# An antibody against the tail of kinesin light chain 3

Look first at the isoleucine that ends our target sequence, from Colletotrichum kinesin light chain 3. It tips a hydrophobic tail and rests between the heavy and light chains of an antibody Fv.

The target: MHRQTLELKEKVLGLENPSTLASMNNLALVLDSQGKYEEAEQMHRQTLELKEKLLGPNHPSTIITRRNLQASLKFVCLFYI

The starting antibody: VH: QVQLVQSGAEVKKPGSSVKVSCKASGGIIKDQIISWVRQAPGQGLEWMGWIYPRYRLNNYAQKFQGRVIITADESSNTAYMELNSLKSEDTAVYYCAKPFREKEKKKKKKKKKDEPIWGQGTMVTVSS VL: DIVLTQTPLSLPVSLGDQASISCRSSQSVVDSQGNNLLHWYLQKPGQSPKLLIYKASNRASGVPDRFSGSGSGTDFTLKISRVEAEDLGVYFCSQGSKNTDLTFGAGTKLELK

In silico complex, binder last:
């Protein structure tokens, strides 16, 4: 559901559209809840880069995405040193 | 391939601070997650924290919160770990490491060439 | 923190022996997807640790198939089917469970009799 929706929004609306960004955020959170931390981390990174560009680094939505990225990275970084 | 080269051994007095450097080559530190781990003589490993400079993120192990500062300098391509209020139990070899991150493409298994990389270690001795 | 208890702490072997090392965690290290977030490292004398096994049973790149990992939940085992000289050193388990700091076992020294 979320992945198919994201693919359609990306194709039709583009990556910088607010609706596409909301779908990216929702997919990343679902991936985190499923324990797919590497995929979640990649989606959070992409989302964060776009939000920093569009909204700025101090916008509340950007801050939340940075926090979510940090949480995902904790599992990725801690696994494999 | 990324390589991590650390600063030399240090002897410190209790109450002082130490700042260990970790210079990256074969890659850009800004794009690396750099983790710090220590090993006291004859003992196991303790994780201290990590930094991801591109996203201005770091995280410290609860044990070291308030005493450790992990930073990166993009111009020198170097990460740093500073440990304050040193005690004799802080005597250890300190390692920086780039973690391995497993990636999978959705429809195809991709061979991962990016492996965990450890610095050579830095001995820090705290004695009065 | 999750405590990892390794046994034995010292494992004397002859070359060609089978070796078995245990790691027990104080809490489950299983994530919501059923992954066992437990990893094994080898540290040879004078060297930094090197990853052998990740997520309980997956061999890292370049690790020979004589190394195998098994277990789930709180009980994990590393086996070496035929010990070679290059396998000597200290073996550590580690865990990276959600909402806890990374921790390591105290190590098992694999050494010649």

Every structure here is modelled, and every binding outcome is a prediction drawn from those models, not a measurement. Antibody residues are marked heavy or light, and all others belong to the target. Numbering is sequential along each chain. Mutations go into the working design, the best so far, which changes only when I say so.

## The tail and the helical face

We begin with heavy phenylalanine 100 to tyrosine and light leucine 102 to phenylalanine. The first original residue holds Tyr80, the second Leu78 and Ile81. Engineered into the working design, these mutations roughly preserve predicted binding. Heavy Tyr100 keeps the packing and backbone hydrogen bond, so its hydroxyl seems to add little. Light Phe102 retains only Leu78.

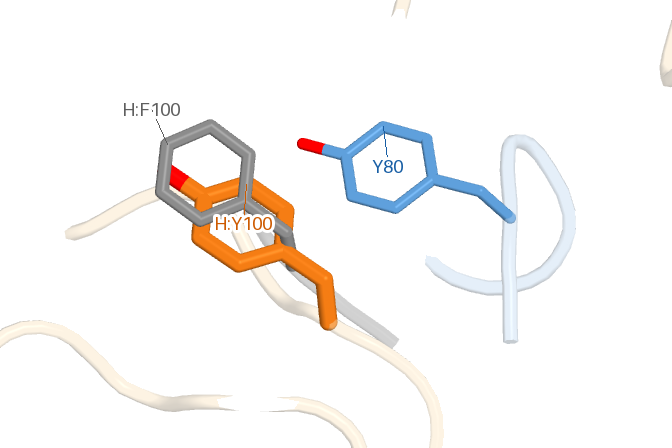
Heavy phenylalanine 100 to tyrosine beside Tyr80, with the old side chain gray, the new orange and the target blue. Here and below, any dashes link polar atoms that lie close in one sampled model; some don't hold up in repeat predictions, and the text doesn't count them.

Next come heavy tyrosine 55 to asparagine and light glycine 96 to lysine. The tyrosine lies against Arg45, Leu48, Glu49 and Leu69, hydrogen-bonding to Glu49 and the Arg66 backbone. The glycine grazes Phe75, Leu78 and Phe79. The predicted effect: unfavorable for binding. No reliable pose emerges, and either the lost ring or a crowded lysine could be responsible.

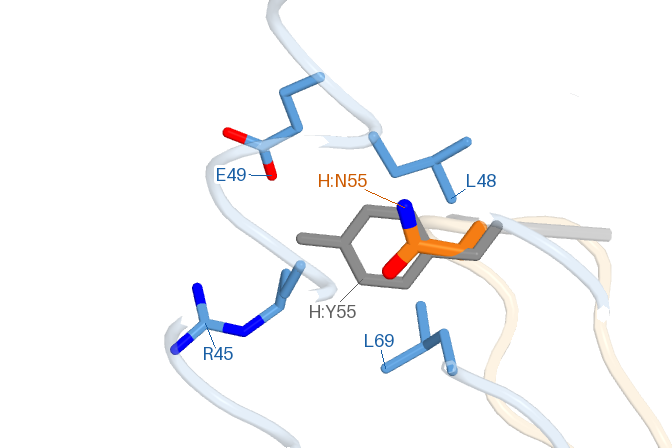
Heavy tyrosine 55 to asparagine, with Arg45, Leu48, Glu49 and Leu69.

Let's talk about heavy tyrosine 55 to glutamate, heavy phenylalanine 100 to isoleucine, light serine 32 to glutamate and light serine 97 to methionine. We know the rings' contacts, and the serines skim Ser33 through Gly35, and Phe75, respectively. This set badly hurts predicted binding. The pose is uncertain, though heavy Glu55 might repel Glu49.

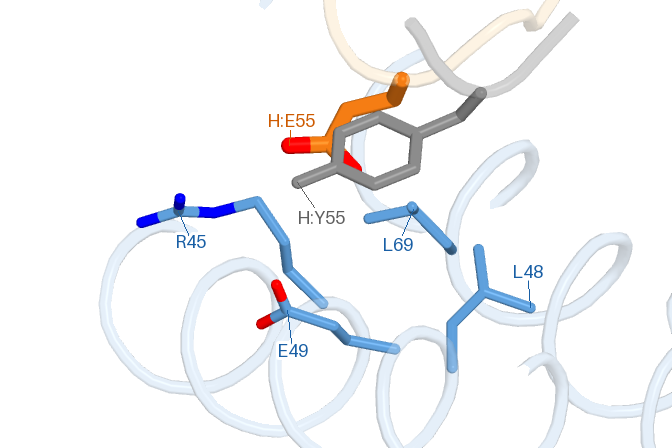
Heavy tyrosine 55 to glutamate, with Arg45, Leu48, Glu49 and Leu69.

Now take heavy arginine 54 to leucine, heavy alanine 97 to tyrosine and light asparagine 99 to serine. The originals only brush Glu49, Ile81, and Lys74 with Phe75, respectively. This variant is predicted to be a compromised binder. Without a dependable pose, we can only suspect that tyrosine crowds Ile81.

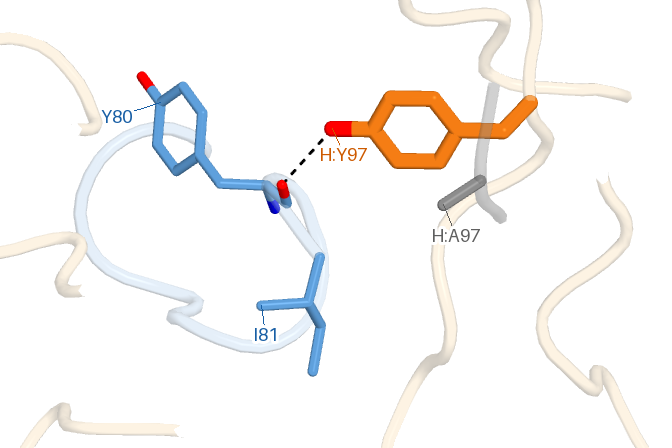
Heavy alanine 97 to tyrosine, near Tyr80 and Ile81.

## Around Phe75, Tyr37 and Glu41

Consider light asparagine 99 to arginine alone, on the fringe of Lys74 and Phe75. Were the antibody to take it on, we would expect essentially no change in binding. Arginine reaches Phe75, apparently to little benefit.

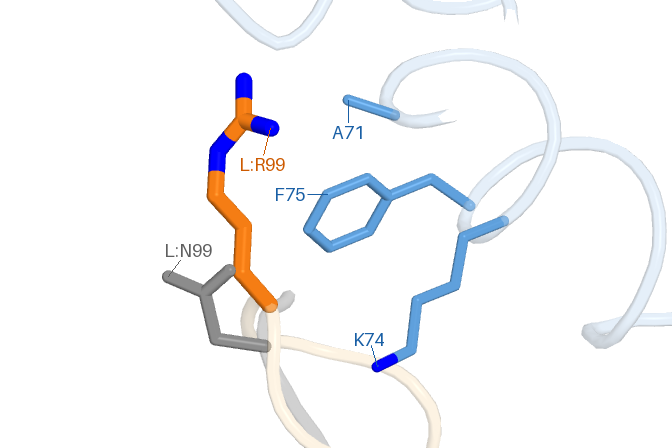
Light asparagine 99 to arginine, near Ala71, Lys74 and Phe75.

Light aspartate 31 to leucine replaces a residue that grazes Gly35 and Tyr37. Built into the working design, the mutation tightens predicted binding, and we keep it. Leucine settles against Tyr37, whose ring probably prefers a nonpolar neighbor to a charge. Elsewhere, heavy Ala97 and heavy Trp118 gain contacts with Ile81, while light His39 loses its hydrogen bond to Phe79.

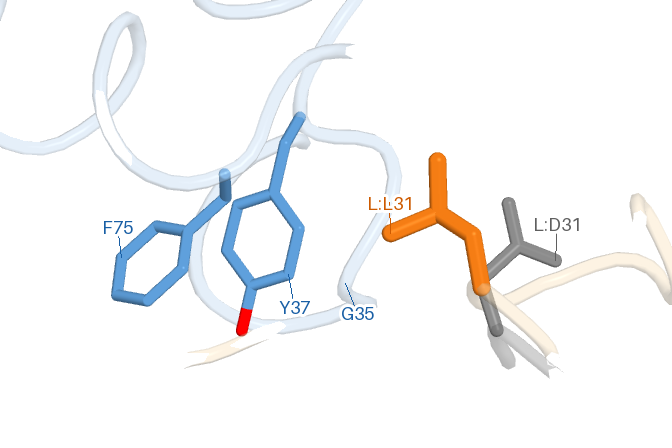
Light aspartate 31 to leucine, overlaid on the new pose with Gly35, Tyr37 and Phe75.

The next design pairs heavy arginine 101 to leucine with light asparagine 99 to tryptophan. The arginine forms a salt bridge with Glu41, and the asparagine now has no steady partner. The predicted effect: strongly unfavorable. There is no trustworthy pose, but leucine cannot make that bridge, and tryptophan may be too bulky.

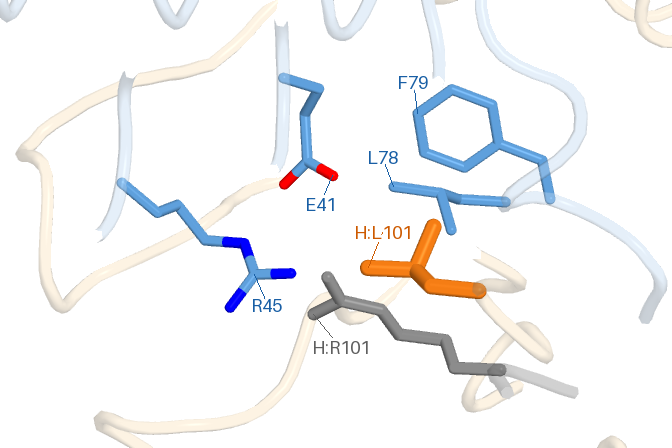
Heavy arginine 101 to leucine, laid onto the earlier pose near Glu41 and Arg45.

Let's talk about light glycine 96 to valine and light threonine 100 to glutamine. The glycine hardly reaches Phe75, and the threonine holds nothing steadily. The pair helps predicted binding and joins the working design. Valine nestles against Lys74, Phe75 and Phe79, plausibly filling a gap, while light Gln100 makes a backbone hydrogen bond to Lys74. Either could account for the gain.

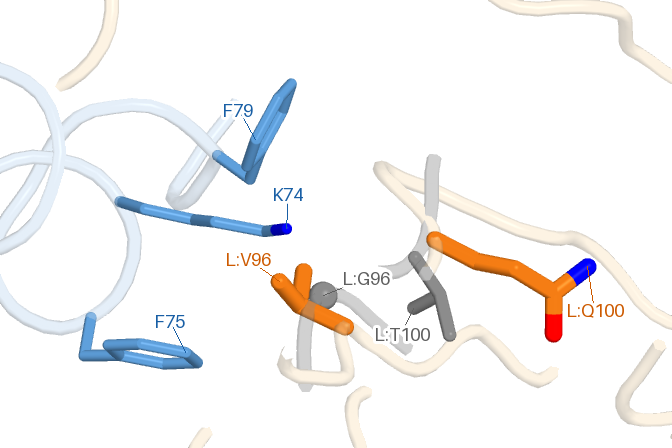
Light glycine 96 to valine and threonine 100 to glutamine, overlaid on the new pose with Lys74, Phe75 and Phe79.

Light serine 32 to threonine adds a methyl group to a residue now resting on Tyr37. This variant is predicted to bind about as well as the working design. Threonine only skims Ser33, Gly35 and Tyr37, suggesting that the serine's packing matters little.

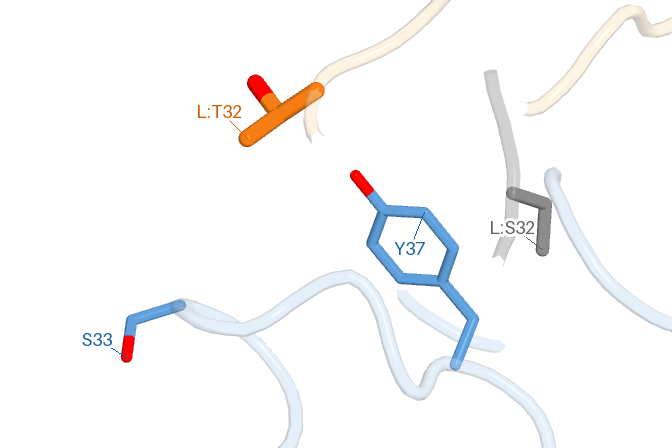
Light serine 32 to threonine, overlaid on the new pose with Ser33 and Tyr37.

## Under the heavy chain's second loop

Heavy tryptophan 50 to serine replaces a ring that touches Gln70 and Leu78. Were we to adopt it, the result would be weaker predicted binding. The pose shifts, serine meets Cys77, and heavy Ile33 and heavy Pro99 let go of Leu78. Serine is probably too small and polar to hold that leucine in place.

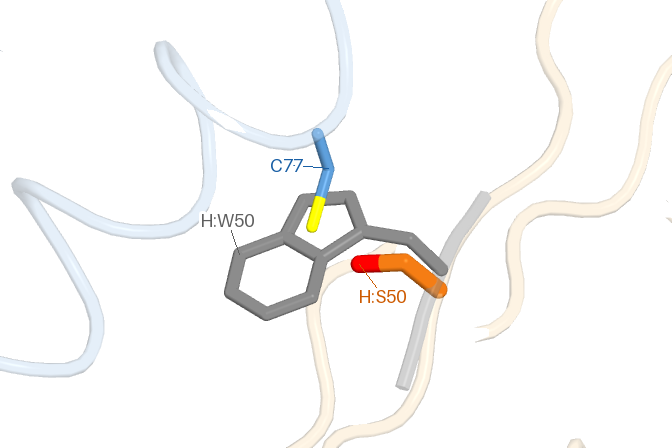
Heavy tryptophan 50 to serine, overlaid on the new pose with Cys77.

Now combine heavy tryptophan 50 to methionine, heavy phenylalanine 100 to methionine and light lysine 98 to histidine. The rings contact Gln70, Leu78 and Tyr80, and the lysine Lys74 and Phe75. Engineered in together, they loosen predicted binding. Heavy Met50 moves to Leu73 and Cys77, and the other two lose backbone hydrogen bonds to Tyr80 and Lys74, which may explain the decline.

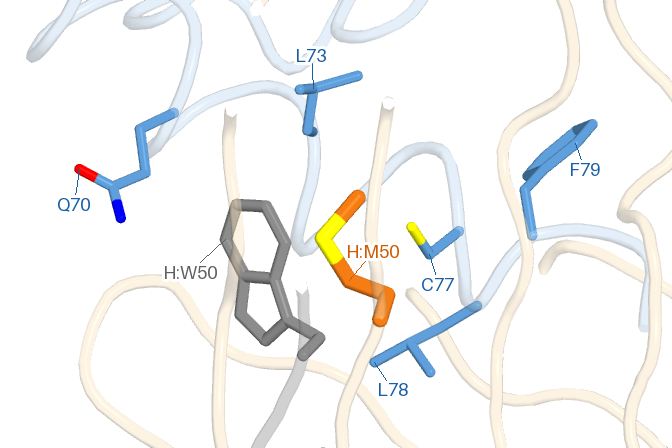
Heavy tryptophan 50 to methionine, among Gln70, Leu73, Cys77 and Leu78.

Next are heavy tyrosine 55 to histidine, heavy lysine 105 to asparagine, heavy proline 116 to glutamate and light serine 97 to glycine. The tyrosine sits on the helices, the lysine has no steady partner, the proline touches Ile81, and the serine hydrogen-bonds to Lys74. The predicted effect: strongly unfavorable. The pose is unresolved, but a smaller ring on the helices and a charge beside Ile81 are both suspects.

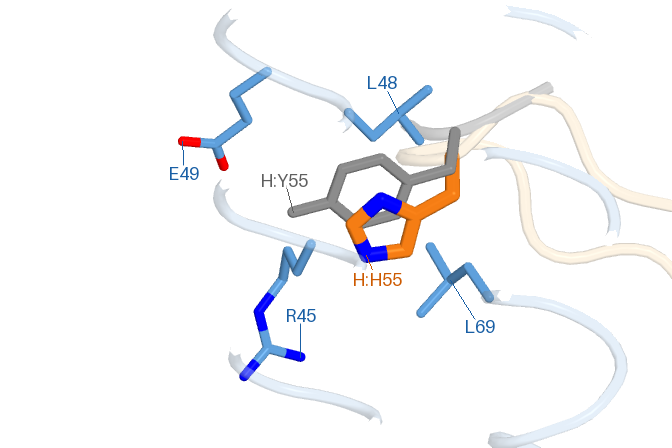
Heavy tyrosine 55 to histidine, with Arg45, Leu48, Glu49 and Leu69.

## The Gly35 turn and the flanks of the tail

Let's talk about heavy glutamate 102 to aspartate, light serine 32 to phenylalanine and light leucine 102 to tryptophan. The glutamate sits near like-charged Glu38, the serine on Tyr37, and the leucine on Phe79 and Ile81. The trio badly hurts predicted binding. Aspartate finds no partner, phenylalanine covers Gly35 and Tyr37, and tryptophan trades Phe79 for Leu78. The added bulk may unseat the tail.

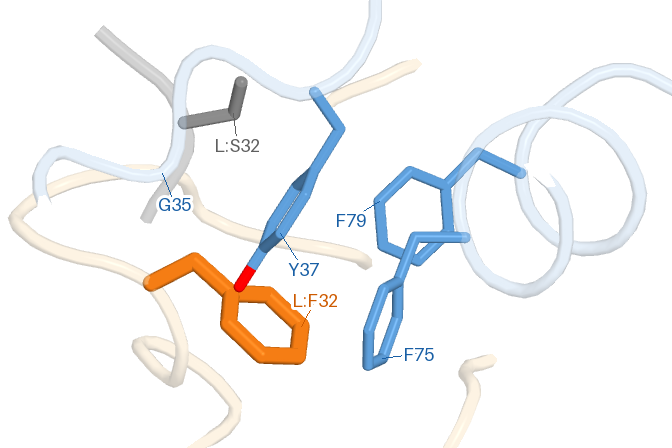
Light serine 32 to phenylalanine, overlaid on the new pose near Gly35 and Tyr37.

Another design combines heavy phenylalanine 100 to methionine, heavy glutamate 102 to aspartate, light glutamine 33 to asparagine and light lysine 98 to histidine. The glutamine contacts Gly35, Lys36 and Glu38, and the others sit as before. This variant is predicted to be an improved binder, so it becomes our working design.

Aspartate now meets Val76 and Tyr80, pairing backbones with Val76, and asparagine engages Gly35 and Tyr37. Methionine and histidine keep their backbone hydrogen bonds this time. Three of these mutations also appear in designs predicted to be weaker, so context seems to matter.

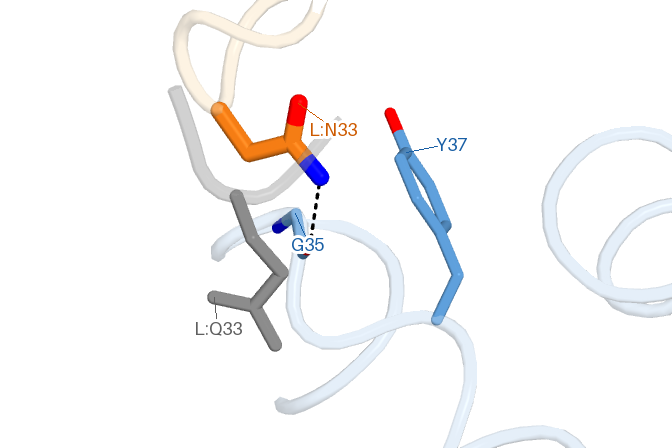
Light glutamine 33 to asparagine, overlaid on the new pose with Gly35 and Tyr37.

Light leucine 31 to aspartate restores the starting residue at a position now touching Phe75. Were the antibody to take it on, we would expect a large loss of binding. Aspartate makes no steady contact, and the pose shifts. With the swap tested alone in both directions, we can infer that this aromatic patch prefers a hydrophobic partner.

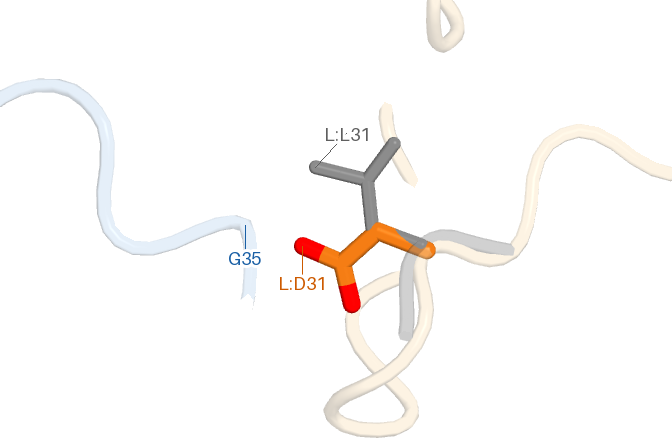
Light leucine 31 to aspartate, overlaid on the new pose with Gly35.

## Around Leu78 and Lys74

Now take heavy glutamine 32 to phenylalanine, heavy tryptophan 50 to methionine and light serine 32 to threonine. The glutamine has no steady contact, the tryptophan touches Gln70 and Leu78, and the serine hydrogen-bonds to Tyr37. Built into the working design, they tighten predicted binding, and all three stay. Methionine retains Leu78, threonine meets Gly35, and heavy Ile33 gains Leu73 and Cys77. That repacking may help, but contacts reveal no role for the phenylalanine.

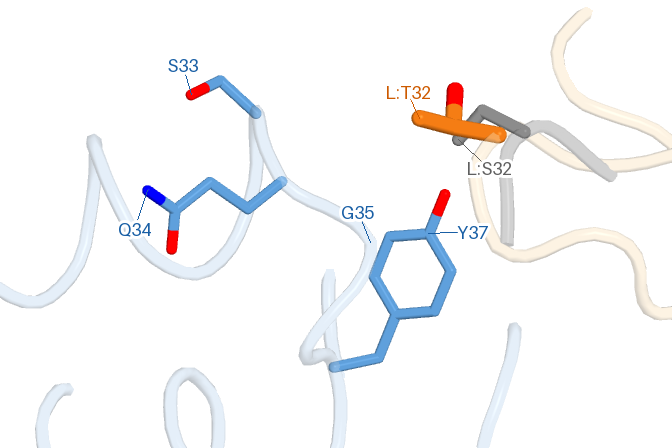
Light serine 32 to threonine, beside Ser33, Gln34, Gly35 and Tyr37.

Then come heavy isoleucine 33 to methionine, heavy asparagine 58 to threonine and light leucine 102 to methionine. The isoleucine touches Leu73, Cys77 and Leu78, the asparagine grazes Gln70, and the leucine holds Phe79 and Ile81. The predicted effect: unfavorable. All three keep their partners, but light Asp101 loses Phe79 and its salt bridge with Lys74, so the cost may be indirect.

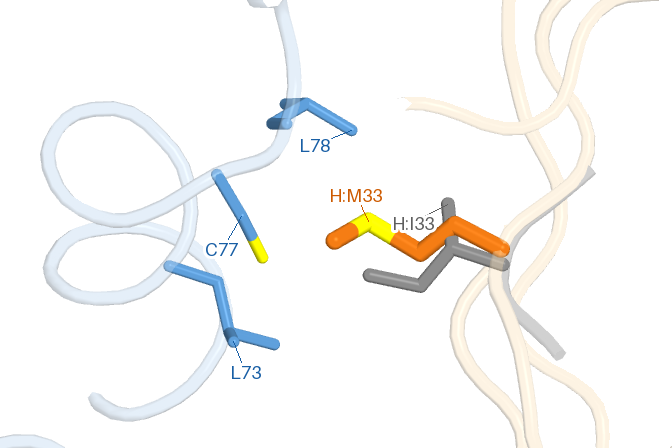
Heavy isoleucine 33 to methionine, with Leu73, Cys77 and Leu78.

Let's talk about heavy serine 35 to proline, heavy tyrosine 55 to leucine, heavy proline 116 to phenylalanine and light aspartate 101 to asparagine. In turn, the originals brush Leu78, hold the helices, touch Ile81 and pair with Lys74. The set badly hurts predicted binding. No pose is dependable, though leucine lacks the hydroxyl for Glu49 and asparagine the charge for Lys74.

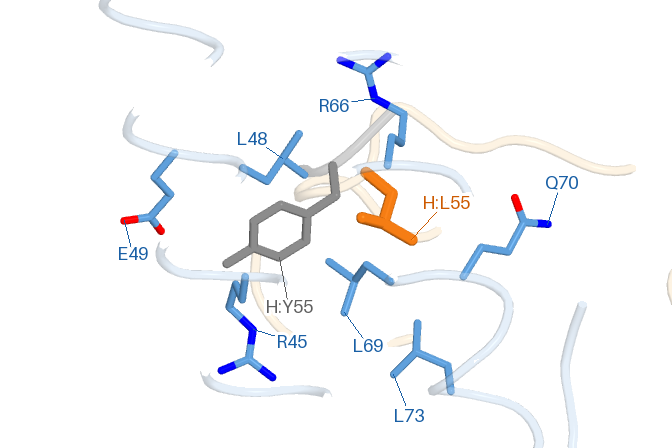
Heavy tyrosine 55 to leucine, among Arg45, Leu48, Glu49, Arg66 and Leu69.

## The whole interface

The best design is the one that brings in heavy Phe32, heavy Met50 and light Thr32 on top of the mutations already kept. It is predicted to bind far better than the start.

Its sequence: VH: QVQLVQSGAEVKKPGSSVKVSCKASGGIIKDFIISWVRQAPGQGLEWMGMIYPRYRLNNYAQKFQGRVIITADESSNTAYMELNSLKSEDTAVYYCAKPMRDKEKKKKKKKKKDEPIWGQGTMVTVSS VL: DIVLTQTPLSLPVSLGDQASISCRSSQSVVLTNGNNLLHWYLQKPGQSPKLLIYKASNRASGVPDRFSGSGSGTDFTLKISRVEAEDLGVYFCSQVSHNQDLTFGAGTKLELK

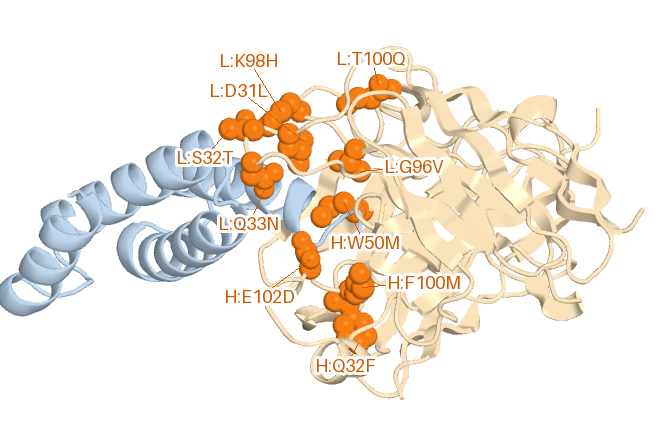
The final complex, with the target pale blue, the antibody pale orange and the mutated side chains as orange spheres.

So what does this target want? The predictions favor a snug, nonpolar cradle for its tail. Light Leu31 at Phe75 has the clearest support. Light Val96 and light Leu102 flank Phe79, heavy Ile33 and a sizeable hydrophobic residue at heavy 50 hold Leu78, and heavy Ala97, Pro116 and Trp118 surround Ile81.

Around that cradle, the predictions favor backbone hydrogen bonds to Lys74, Val76 and Tyr80, a positive charge at heavy 101 for Glu41, a negative one at light 101 for Lys74, and tyrosine at heavy 55 against the helices. Every design replacing that tyrosine or either charge fares worse, though always with other mutations present.

They disfavor aspartate at light 31 and serine at heavy 50 and, less certainly, bulky replacements or new charges around Ile81.